# Minibinder variants against a cytoplasmic protein

The target is a cytoplasmic protein, possibly a single domain of it.

Target sequence: MTQEKEIRWLGSSYRDLLAFPEEPRRQAGFQLGKIQAGLDPDDWKPFDTIGPGTREIRIREENGIFRVMYVTKFAEALYVLHCMQKKTQKLAPRDRLIAETRYRAIINDRKP

Starting binder sequence: MEEDDEELYEEVKKLVEETFRKFFRREAKELSNMSLEEIIPSLDFYLGFQGYRTFPKDPKKAEIYFRVLDEILKRLKEKLEEEEQ

Computed backbone of the complex, before any changes:
Amino acid sequence: MTQEKEIRWLGSSYRDLLAFPEEPRRQAGFQLGKIQAGLDPDDWKPFDTIGPGTREIRIREENGIFRVMYVTKFAEALYVLHCMQKKTQKLAPRDRLIAETRYRAIINDRKP
Amino acid sequence: MEEDDEELYEEVKKLVEETFRKFFRREAKELSNMSLEEIIPSLDFYLGFQGYRTFPKDPKKAEIYFRVLDEILKRLKEKLEEEEQ
Repeated sequence: MTQEKEIRWLGSSYRDLLAFPEEPRRQAGFQLGKIQAGLDPDDWKPFDTIGPGTREIRIREENGIFRVMYVTKFAEALYVLHCMQKKTQKLAPRDRLIAETRYRAIINDRKP
Repeated sequence: MEEDDEELYEEVKKLVEETFRKFFRREAKELSNMSLEEIIPSLDFYLGFQGYRTFPKDPKKAEIYFRVLDEILKRLKEKLEEEEQ
């Protein structure tokens, strides 16, 4: 059995995921469960400009595309940085700033 | 009855109830900081997540599990909305 990482939710990311409609919320849970098991989610993109090892789960539903930004490269946990519904093709500047700030918070909290 | 797995339904319902108690016990401090509107989606996420991990190879049990989950969450949501009014 692969050792499963704890999920750590940064800022309001858990509440933001809970605000997803039921279908994308359940799909996000399924994809996060796969990541915990050491697998890749079904549809993801790298997002290293947020911080090294950052990825984005993409969940396509009839109401739009839902996104969960996460990092698994740290041994202690699977960190969820930000959850949002994409209204446009680009990541909004506000969402980018949120994710970058939370990534930096992980780095600052991790001490040798 | 057309649903010939009434015993399976009750078995799955007990599993959901046990998982609910574990969630509540584990997350009690977090839950005390949540609004009632947040508690329902939190239970849905946690119980749905556990369902996906428990029944990946048994679509019959998974279907029953998520049907039981939906029924319980709908009931809870209705009760909370009634009390807020």

All structures and outcomes here come from computation, and none has been checked by experiment.

## The binder's helical framework

Variant 1 swapped binder Glu38 to Lys and Asp44 to Phe in helix 2, and Asp70 to Ser in helix 3. It scored below the starting design. Neither could be placed reliably on the target, so the cost of removing these acidic side chains could not be traced to contacts.

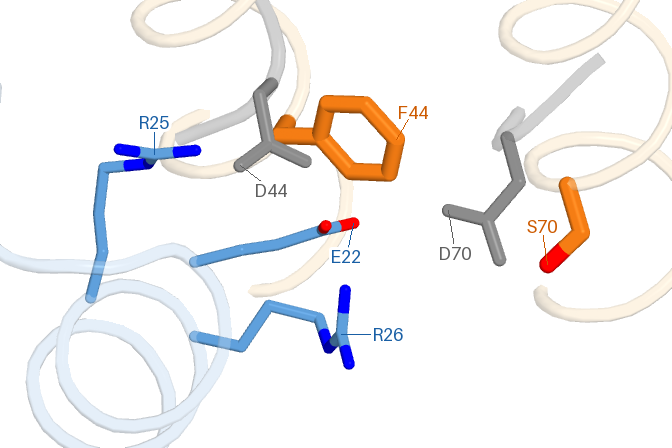
Asp44 to Phe and Asp70 to Ser with target Glu22, Arg25 and Arg26; close-ups show old side chains in gray, new ones in orange and target residues in blue. In every panel, a dashed line is a polar contact in that particular model; some don't hold up in repeat predictions, and the text doesn't count them.

Variant 2, Asn33 to Trp in helix 1 and Tyr52 to Asp in helix 2, was predicted to impair binding. It added one aromatic ring and traded another for a charge, and its placement remained uncertain.

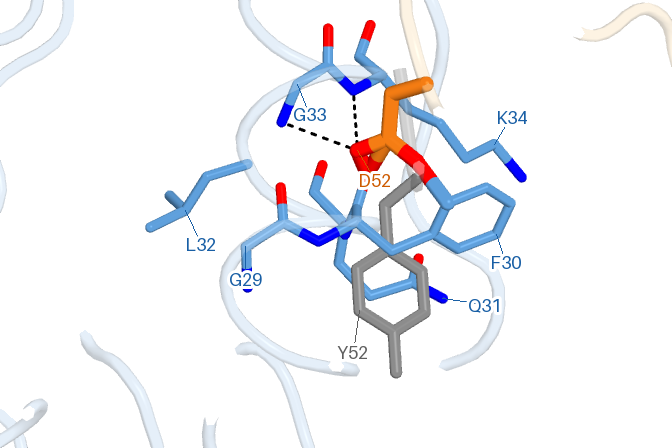
Tyr52 to Asp with target Gly29 through Lys34, the old binder superimposed on the new pose.

Variant 3 combined Phe49 to Ile and Tyr52 to Thr in helix 2, and predicted affinity was essentially unchanged. Smaller, branched side chains replaced the rings without settling the binding mode.

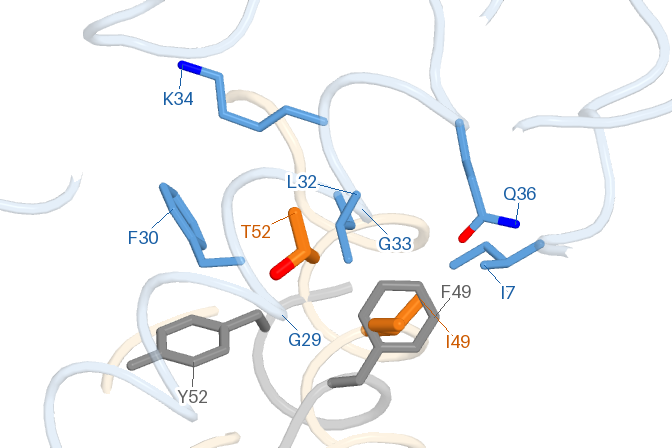
Phe49 to Ile and Tyr52 to Thr with target Ile7, Gly29, Phe30 and nearby residues.

In variant 4, Glu38 to Phe, Ser42 to His and Phe49 to Asp lowered predicted affinity. These swaps redistributed charge and bulk along helix 2, but no dependable contacts emerged to explain the result.

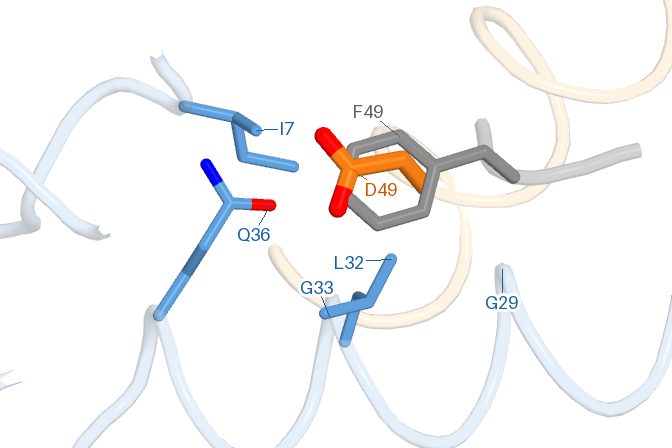
Phe49 to Asp with target Ile7, Gly29, Leu32, Gly33 and Gln36.

Variant 5 carried Asp44 to Thr and Arg53 to Gln in helix 2, with Leu69 to Tyr in helix 3, and scored below the start. Two charges were removed, and the complex stayed poorly defined.

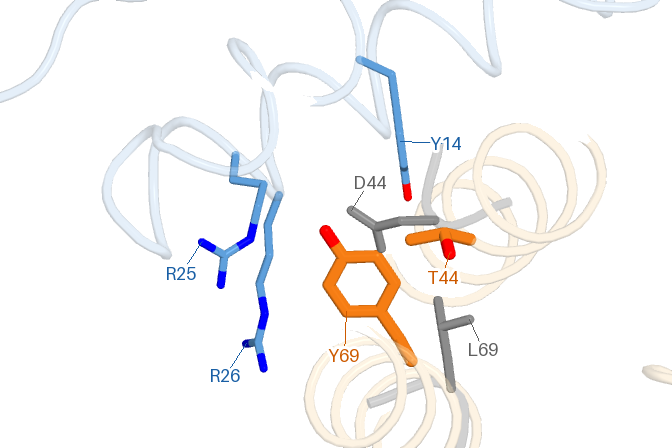
Asp44 to Thr and Leu69 to Tyr with target Tyr14, Arg25 and Arg26, the old binder superimposed on the new pose.

For variant 6, Tyr52 to Phe in helix 2 and Phe66 to Leu in helix 3, predicted affinity was lower. The swaps removed a hydroxyl and a ring, respectively, and the model again gave no firm placement.

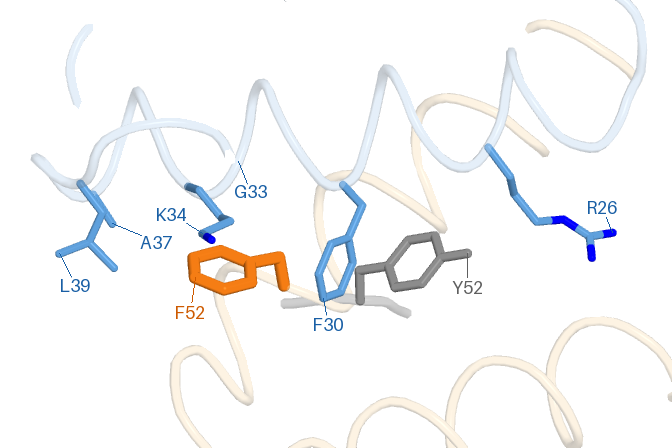
Tyr52 to Phe with target Arg26, Phe30, Gly33, Lys34, Ala37 and Leu39.

Variant 7, Met34 to Phe in a loop and Arg53 to Leu in helix 2, was predicted to impair binding. The added hydrophobicity did not resolve where the binder sat.

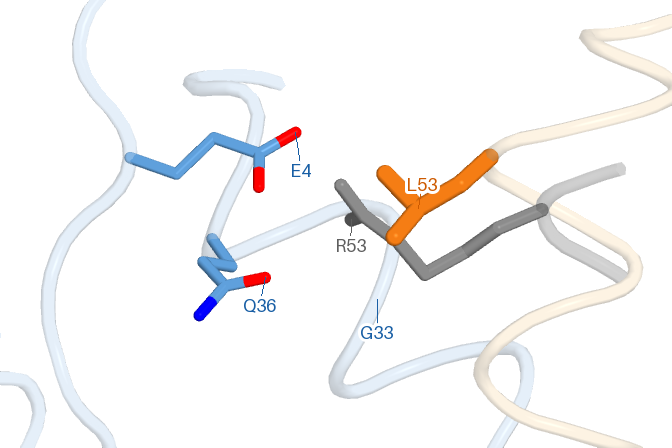
Arg53 to Leu with target Glu4, Gly33 and Gln36.

Variant 8 joined Pro41 to Ala and Phe45 to Asn in helix 2 with Phe66 to Leu in helix 3. Predicted affinity decreased, with the orientation still too uncertain to say why. The starting design remained the current lead.

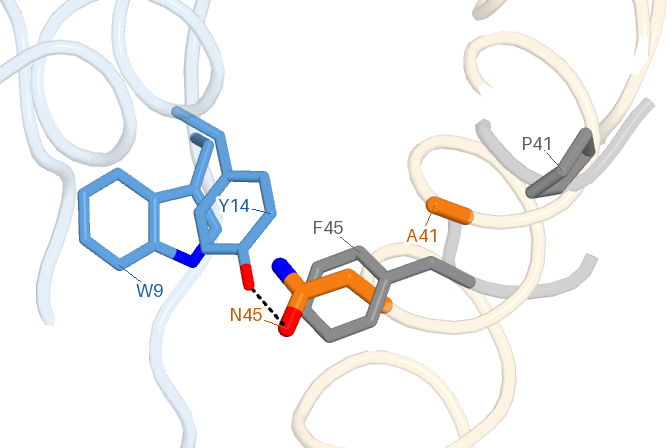
Phe45 to Asn and Pro41 to Ala with target Trp9 and Tyr14, the old binder superimposed on the new pose.

## The face opposite target Arg26 and Phe30

Variant 9 made two helix 3 swaps, Ala62 to Arg and Leu69 to Tyr, and was predicted to improve binding. The model now placed Arg62 against target Phe30, where a long side chain could plausibly cover the exposed ring. Tyr69 had no consistent partner, although its contribution could not be separated. Both swaps entered the current lead.

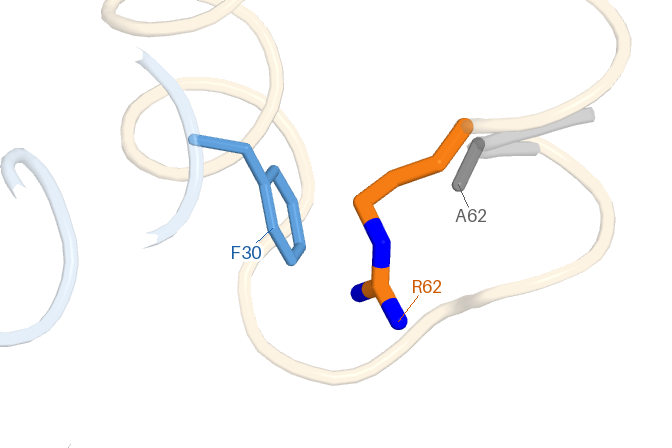
Ala62 to Arg with target Phe30, the old binder superimposed on the new pose.

Variant 10 combined Gly48 to Thr and Gly51 to Met in helix 2 with Phe66 to Leu in helix 3. Predicted affinity increased greatly. Gly48 had only grazed the target, whereas Thr48 lay against target Arg26 and Gly29 and hydrogen-bonded to the Arg26 backbone. Met51 reached target Phe30, which Gly51 had not, while Leu66 gave up the contacts of Phe66 with Arg26 and Phe30. Replacing the glycines may have both filled gaps and stiffened the helix. All three swaps were kept.

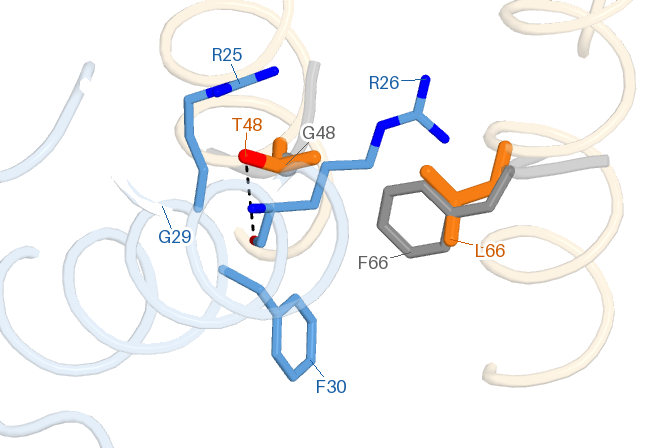
Gly48 to Thr and Phe66 to Leu with target Arg25, Arg26, Gly29 and Phe30.

Variant 11, Arg53 to Lys in helix 2 and Tyr69 to Leu in helix 3, scored level with the current lead and was not adopted. Lys53 preserved the salt bridge to target Glu4 and added a hydrogen bond to Gln36, while Thr48 lost its backbone hydrogen bond. Leu69 rested against target Arg26, as Tyr69 by now did. Retaining the charge and this packing may explain the tolerance.

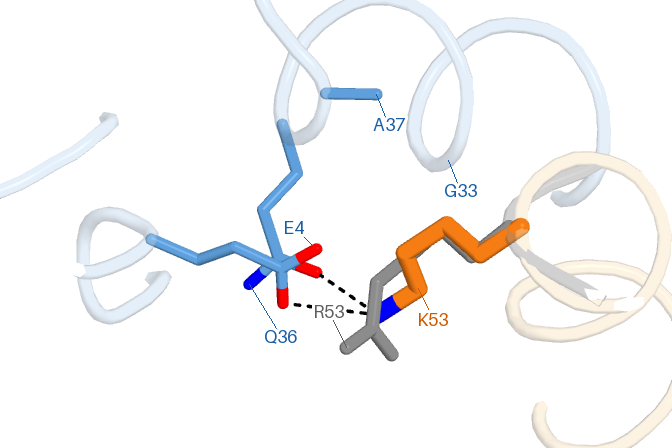
Arg53 to Lys with target Glu4, Gly33, Gln36 and Ala37.

## Helix 2 along the target's hydrophobic surface

With Phe49 to Ile in helix 2 and Tyr69 to Val in helix 3, variant 12 had lower predicted affinity. Ile49 kept target Ile7 and Leu32 and gained Gly29, but lost Gly33 and Gln36. The short Val69 scarcely reached target Arg26, and the Thr48 hydrogen bond disappeared. Thinner packing at either site could have been responsible.

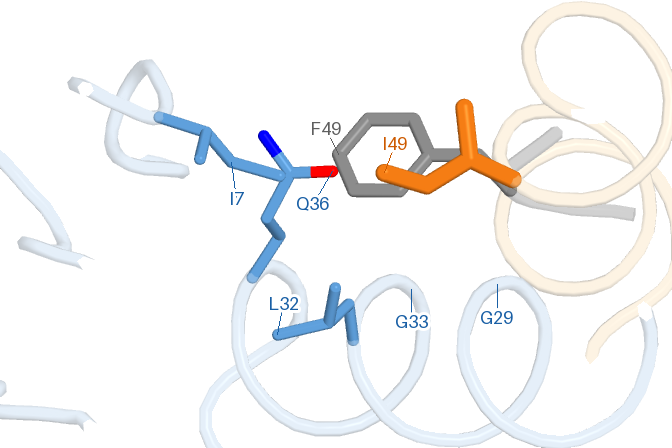
Phe49 to Ile with target Ile7, Gly29, Leu32, Gly33 and Gln36.

Variant 13 introduced Ser42 to Arg, Phe45 to Leu and Thr48 to Ala, all in helix 2, and scored above the current lead. Arg42 leaned on target Leu18, which Ser42 had only brushed. Leu45 retained target Tyr14 and Leu17, exchanging Trp9, Gly29 and Leu32 for Arg25. Ala48 lost the hydrogen bond but touched Phe30 as well as Arg26 and Gly29. Smaller side chains may have let the helix sit closer, since binder Arg53 also gained contact with target Gly33 and Gln36. The three swaps were carried forward.

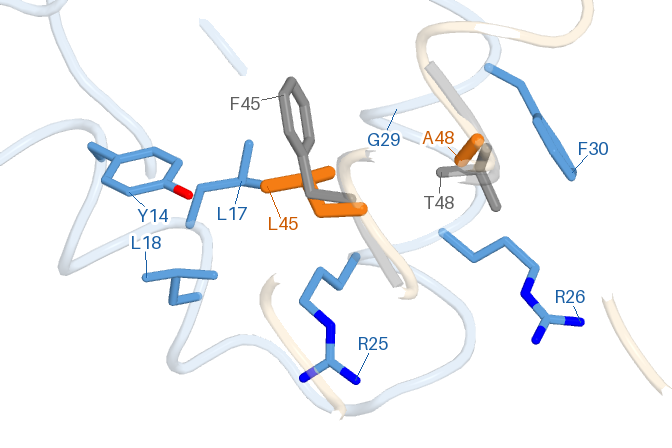
Phe45 to Leu and Thr48 to Ala with target Tyr14, Leu17, Leu18, Arg25, Arg26, Gly29 and Phe30.

Variant 14, Ala48 to Val and Arg53 to Ile in helix 2, was predicted to impair binding severely. Val48 lost contact with target Arg26, and Ile53 could not form the salt bridge to Glu4 and no longer reached Gly33 or Gln36. Binder Tyr69 also lost a hydrogen bond to Arg26. The missing charge and extra bulk at position 48 were both plausible causes.

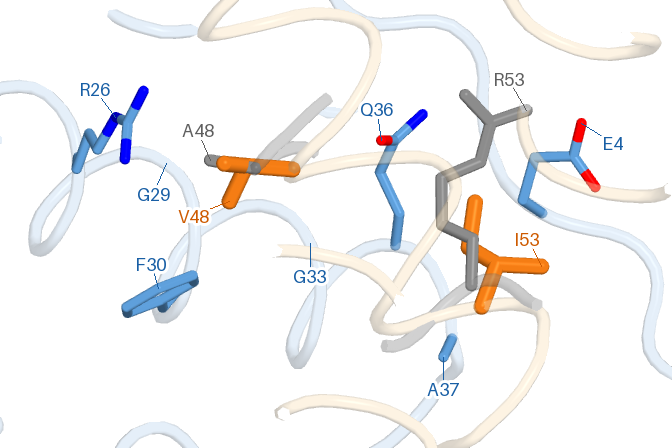
Arg53 to Ile and Ala48 to Val with target Glu4, Arg26, Gly29, Phe30, Gly33, Gln36 and Ala37.

Variant 15 paired Pro41 to Thr with Phe49 to Ile in helix 2, and predicted affinity was higher. Thr41 kept the proline's contact with target Arg25 and added Leu18. Ile49 held Ile7 and Gly29 but released Trp9 and Leu32. Elsewhere, binder Leu45 gained target Leu18, Tyr52 gained Gly33 and Pro56 gained Ala37, suggesting better seating along the helix. Given variant 12, the value of Ile49 seemed to depend on the accompanying residues. This design became the current lead.

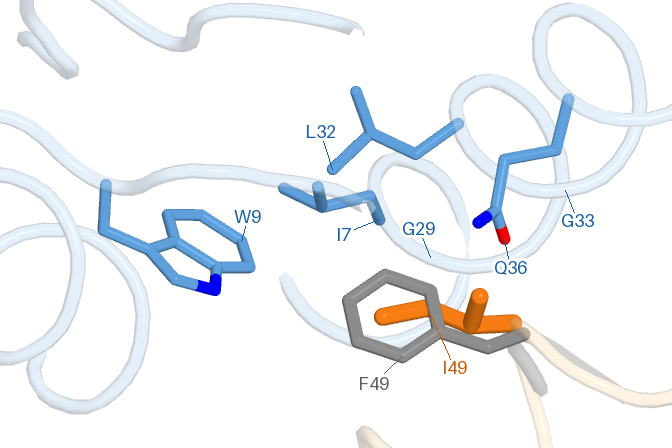
Phe49 to Ile with target Ile7, Trp9, Gly29, Leu32, Gly33 and Gln36.

## The flanking loop and the charged patch

Variant 16 comprised Gln50 to Lys in helix 2, Pro56 to Gly in the following loop and Tyr69 to Leu in helix 3. Predicted affinity fell sharply. Position 50 had no persistent partner in either form. Gly56 lost the contact with target Ala37, and Leu69 lost the hydrogen bond and most of the packing with Arg26. The salt bridge from binder Lys77 to target Glu22 also broke. Because Leu69 had been tolerated in variant 11, a loosened loop may have contributed.

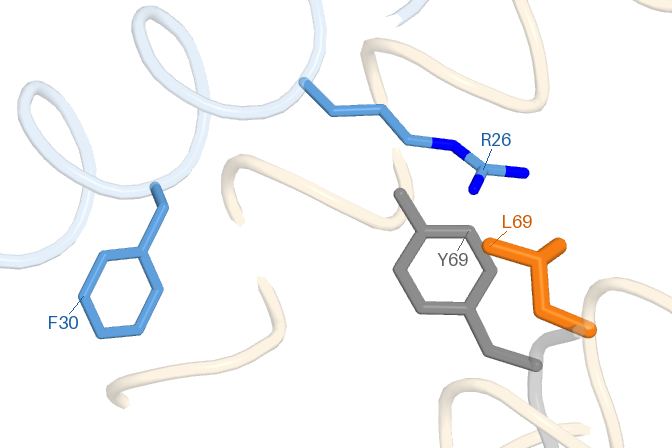
Tyr69 to Leu with target Arg26 and Phe30.

Variant 17 swapped the binder's own Arg26 to Lys in helix 1, Ala48 to Thr in helix 2 and Pro56 to Gly in the loop. It scored far below the current lead. Binder position 26 stayed out of the interface, and Thr48 touched the same residues as Ala48. Gly56 again left target Ala37, only skimming Leu39. This repetition pointed to the rigid proline as useful, though it was never swapped alone.

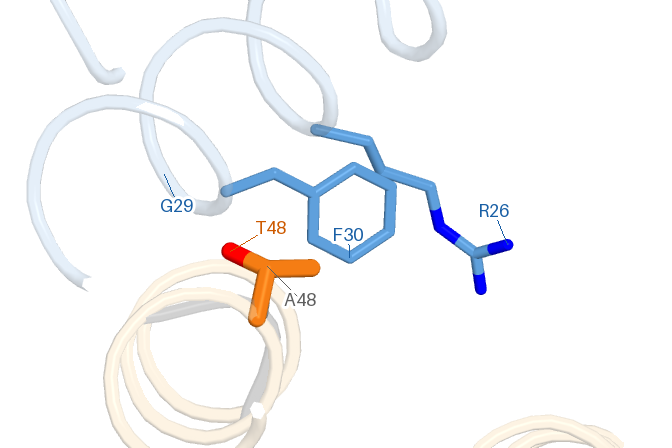
Ala48 to Thr with target Arg26, Gly29 and Phe30.

In variant 18, the helix 3 swaps Leu73 to Phe and Lys77 to Glu were predicted to impair binding. Phe73 lay against target Glu22 and Arg26, whereas Leu73 had hardly reached Arg26. However, Glu77 replaced a salt bridge to Glu22 with a close pairing of negative charges, which probably outweighed the added packing.

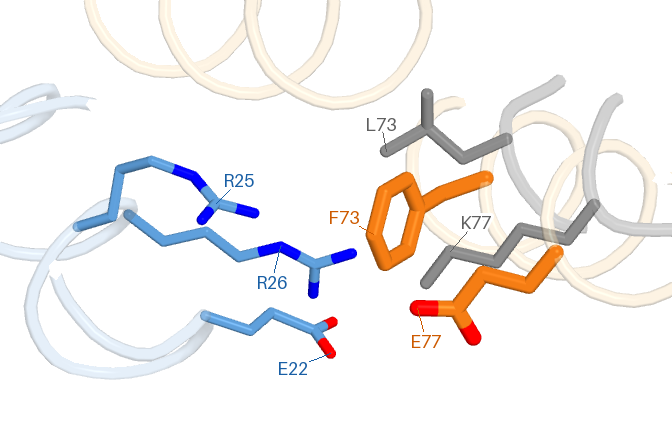
Leu73 to Phe and Lys77 to Glu with target Glu22, Arg25 and Arg26.

Variant 19 made Arg42 to Ala, Asp44 to Asn and Ala48 to Glu in helix 2, and predicted affinity was much lower. Ala42 still touched target Leu18. Asn44 escaped the aspartate's unfavorable proximity to target Glu22 but surrendered its salt bridges to Arg25 and Arg26. Glu48 took over those bridges, while binder Tyr69 lost its packing against Arg26 and Lys77 its bridge to Glu22. A large, charged residue at the snug position 48 may have disturbed its neighbors.

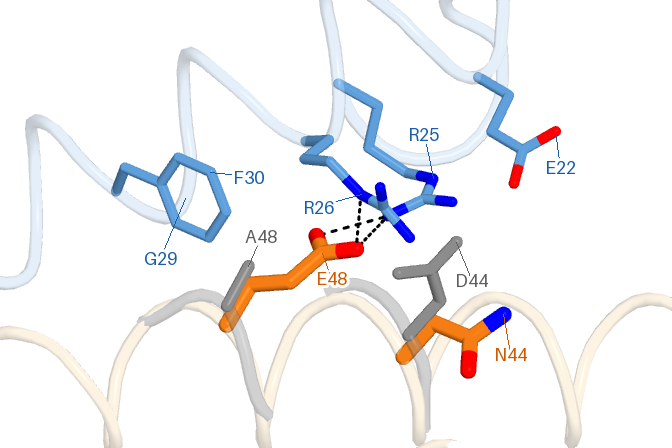
Ala48 to Glu and Asp44 to Asn with target Glu22, Arg25, Arg26, Gly29 and Phe30.

## The whole interface

Variant 15 was the best design overall, with a confidently modelled interface and far higher predicted affinity than the start.

Final binder sequence: MEEDDEELYEEVKKLVEETFRKFFRREAKELSNMSLEEIITRLDLYLAIQMYRTFPKDPKKREIYLRVYDEILKRLKEKLEEEEQ

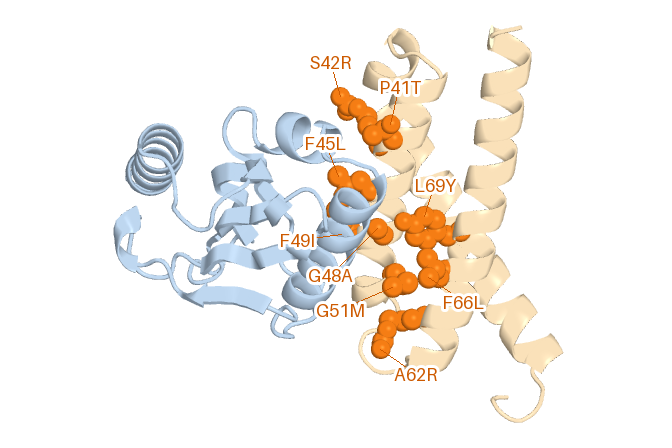
The final complex, with the target in pale blue, the binder in pale orange and side chains that differ from the start as orange spheres.

The predictions favor a binder that lays helix 2 closely along the target's helical surface. Thr41, Arg42 and Leu45 covered target Leu18, with Leu45 extending to Tyr14 and Leu17. A small residue such as Ala suited position 48, opposite target Gly29, and a hydrophobic one at 49 met Ile7. The larger Met51 and Tyr52 covered target Phe30, and Pro56 rested on Ala37.

Around this core, the models favor complementary charges: acidic residues at binder positions 44 and 70 for the target's Arg25 and Arg26 patch, Arg or Lys at 53 for Glu4, and Lys at 77 for Glu22. Tyr69 added packing and a hydrogen bond to target Arg26. Because swaps were made in groups, individual preferences remain inferences. The predictions argue against bulk or charge at 48, glycine at 56, loss of the charge at 44 or 53, and an acidic residue at 77.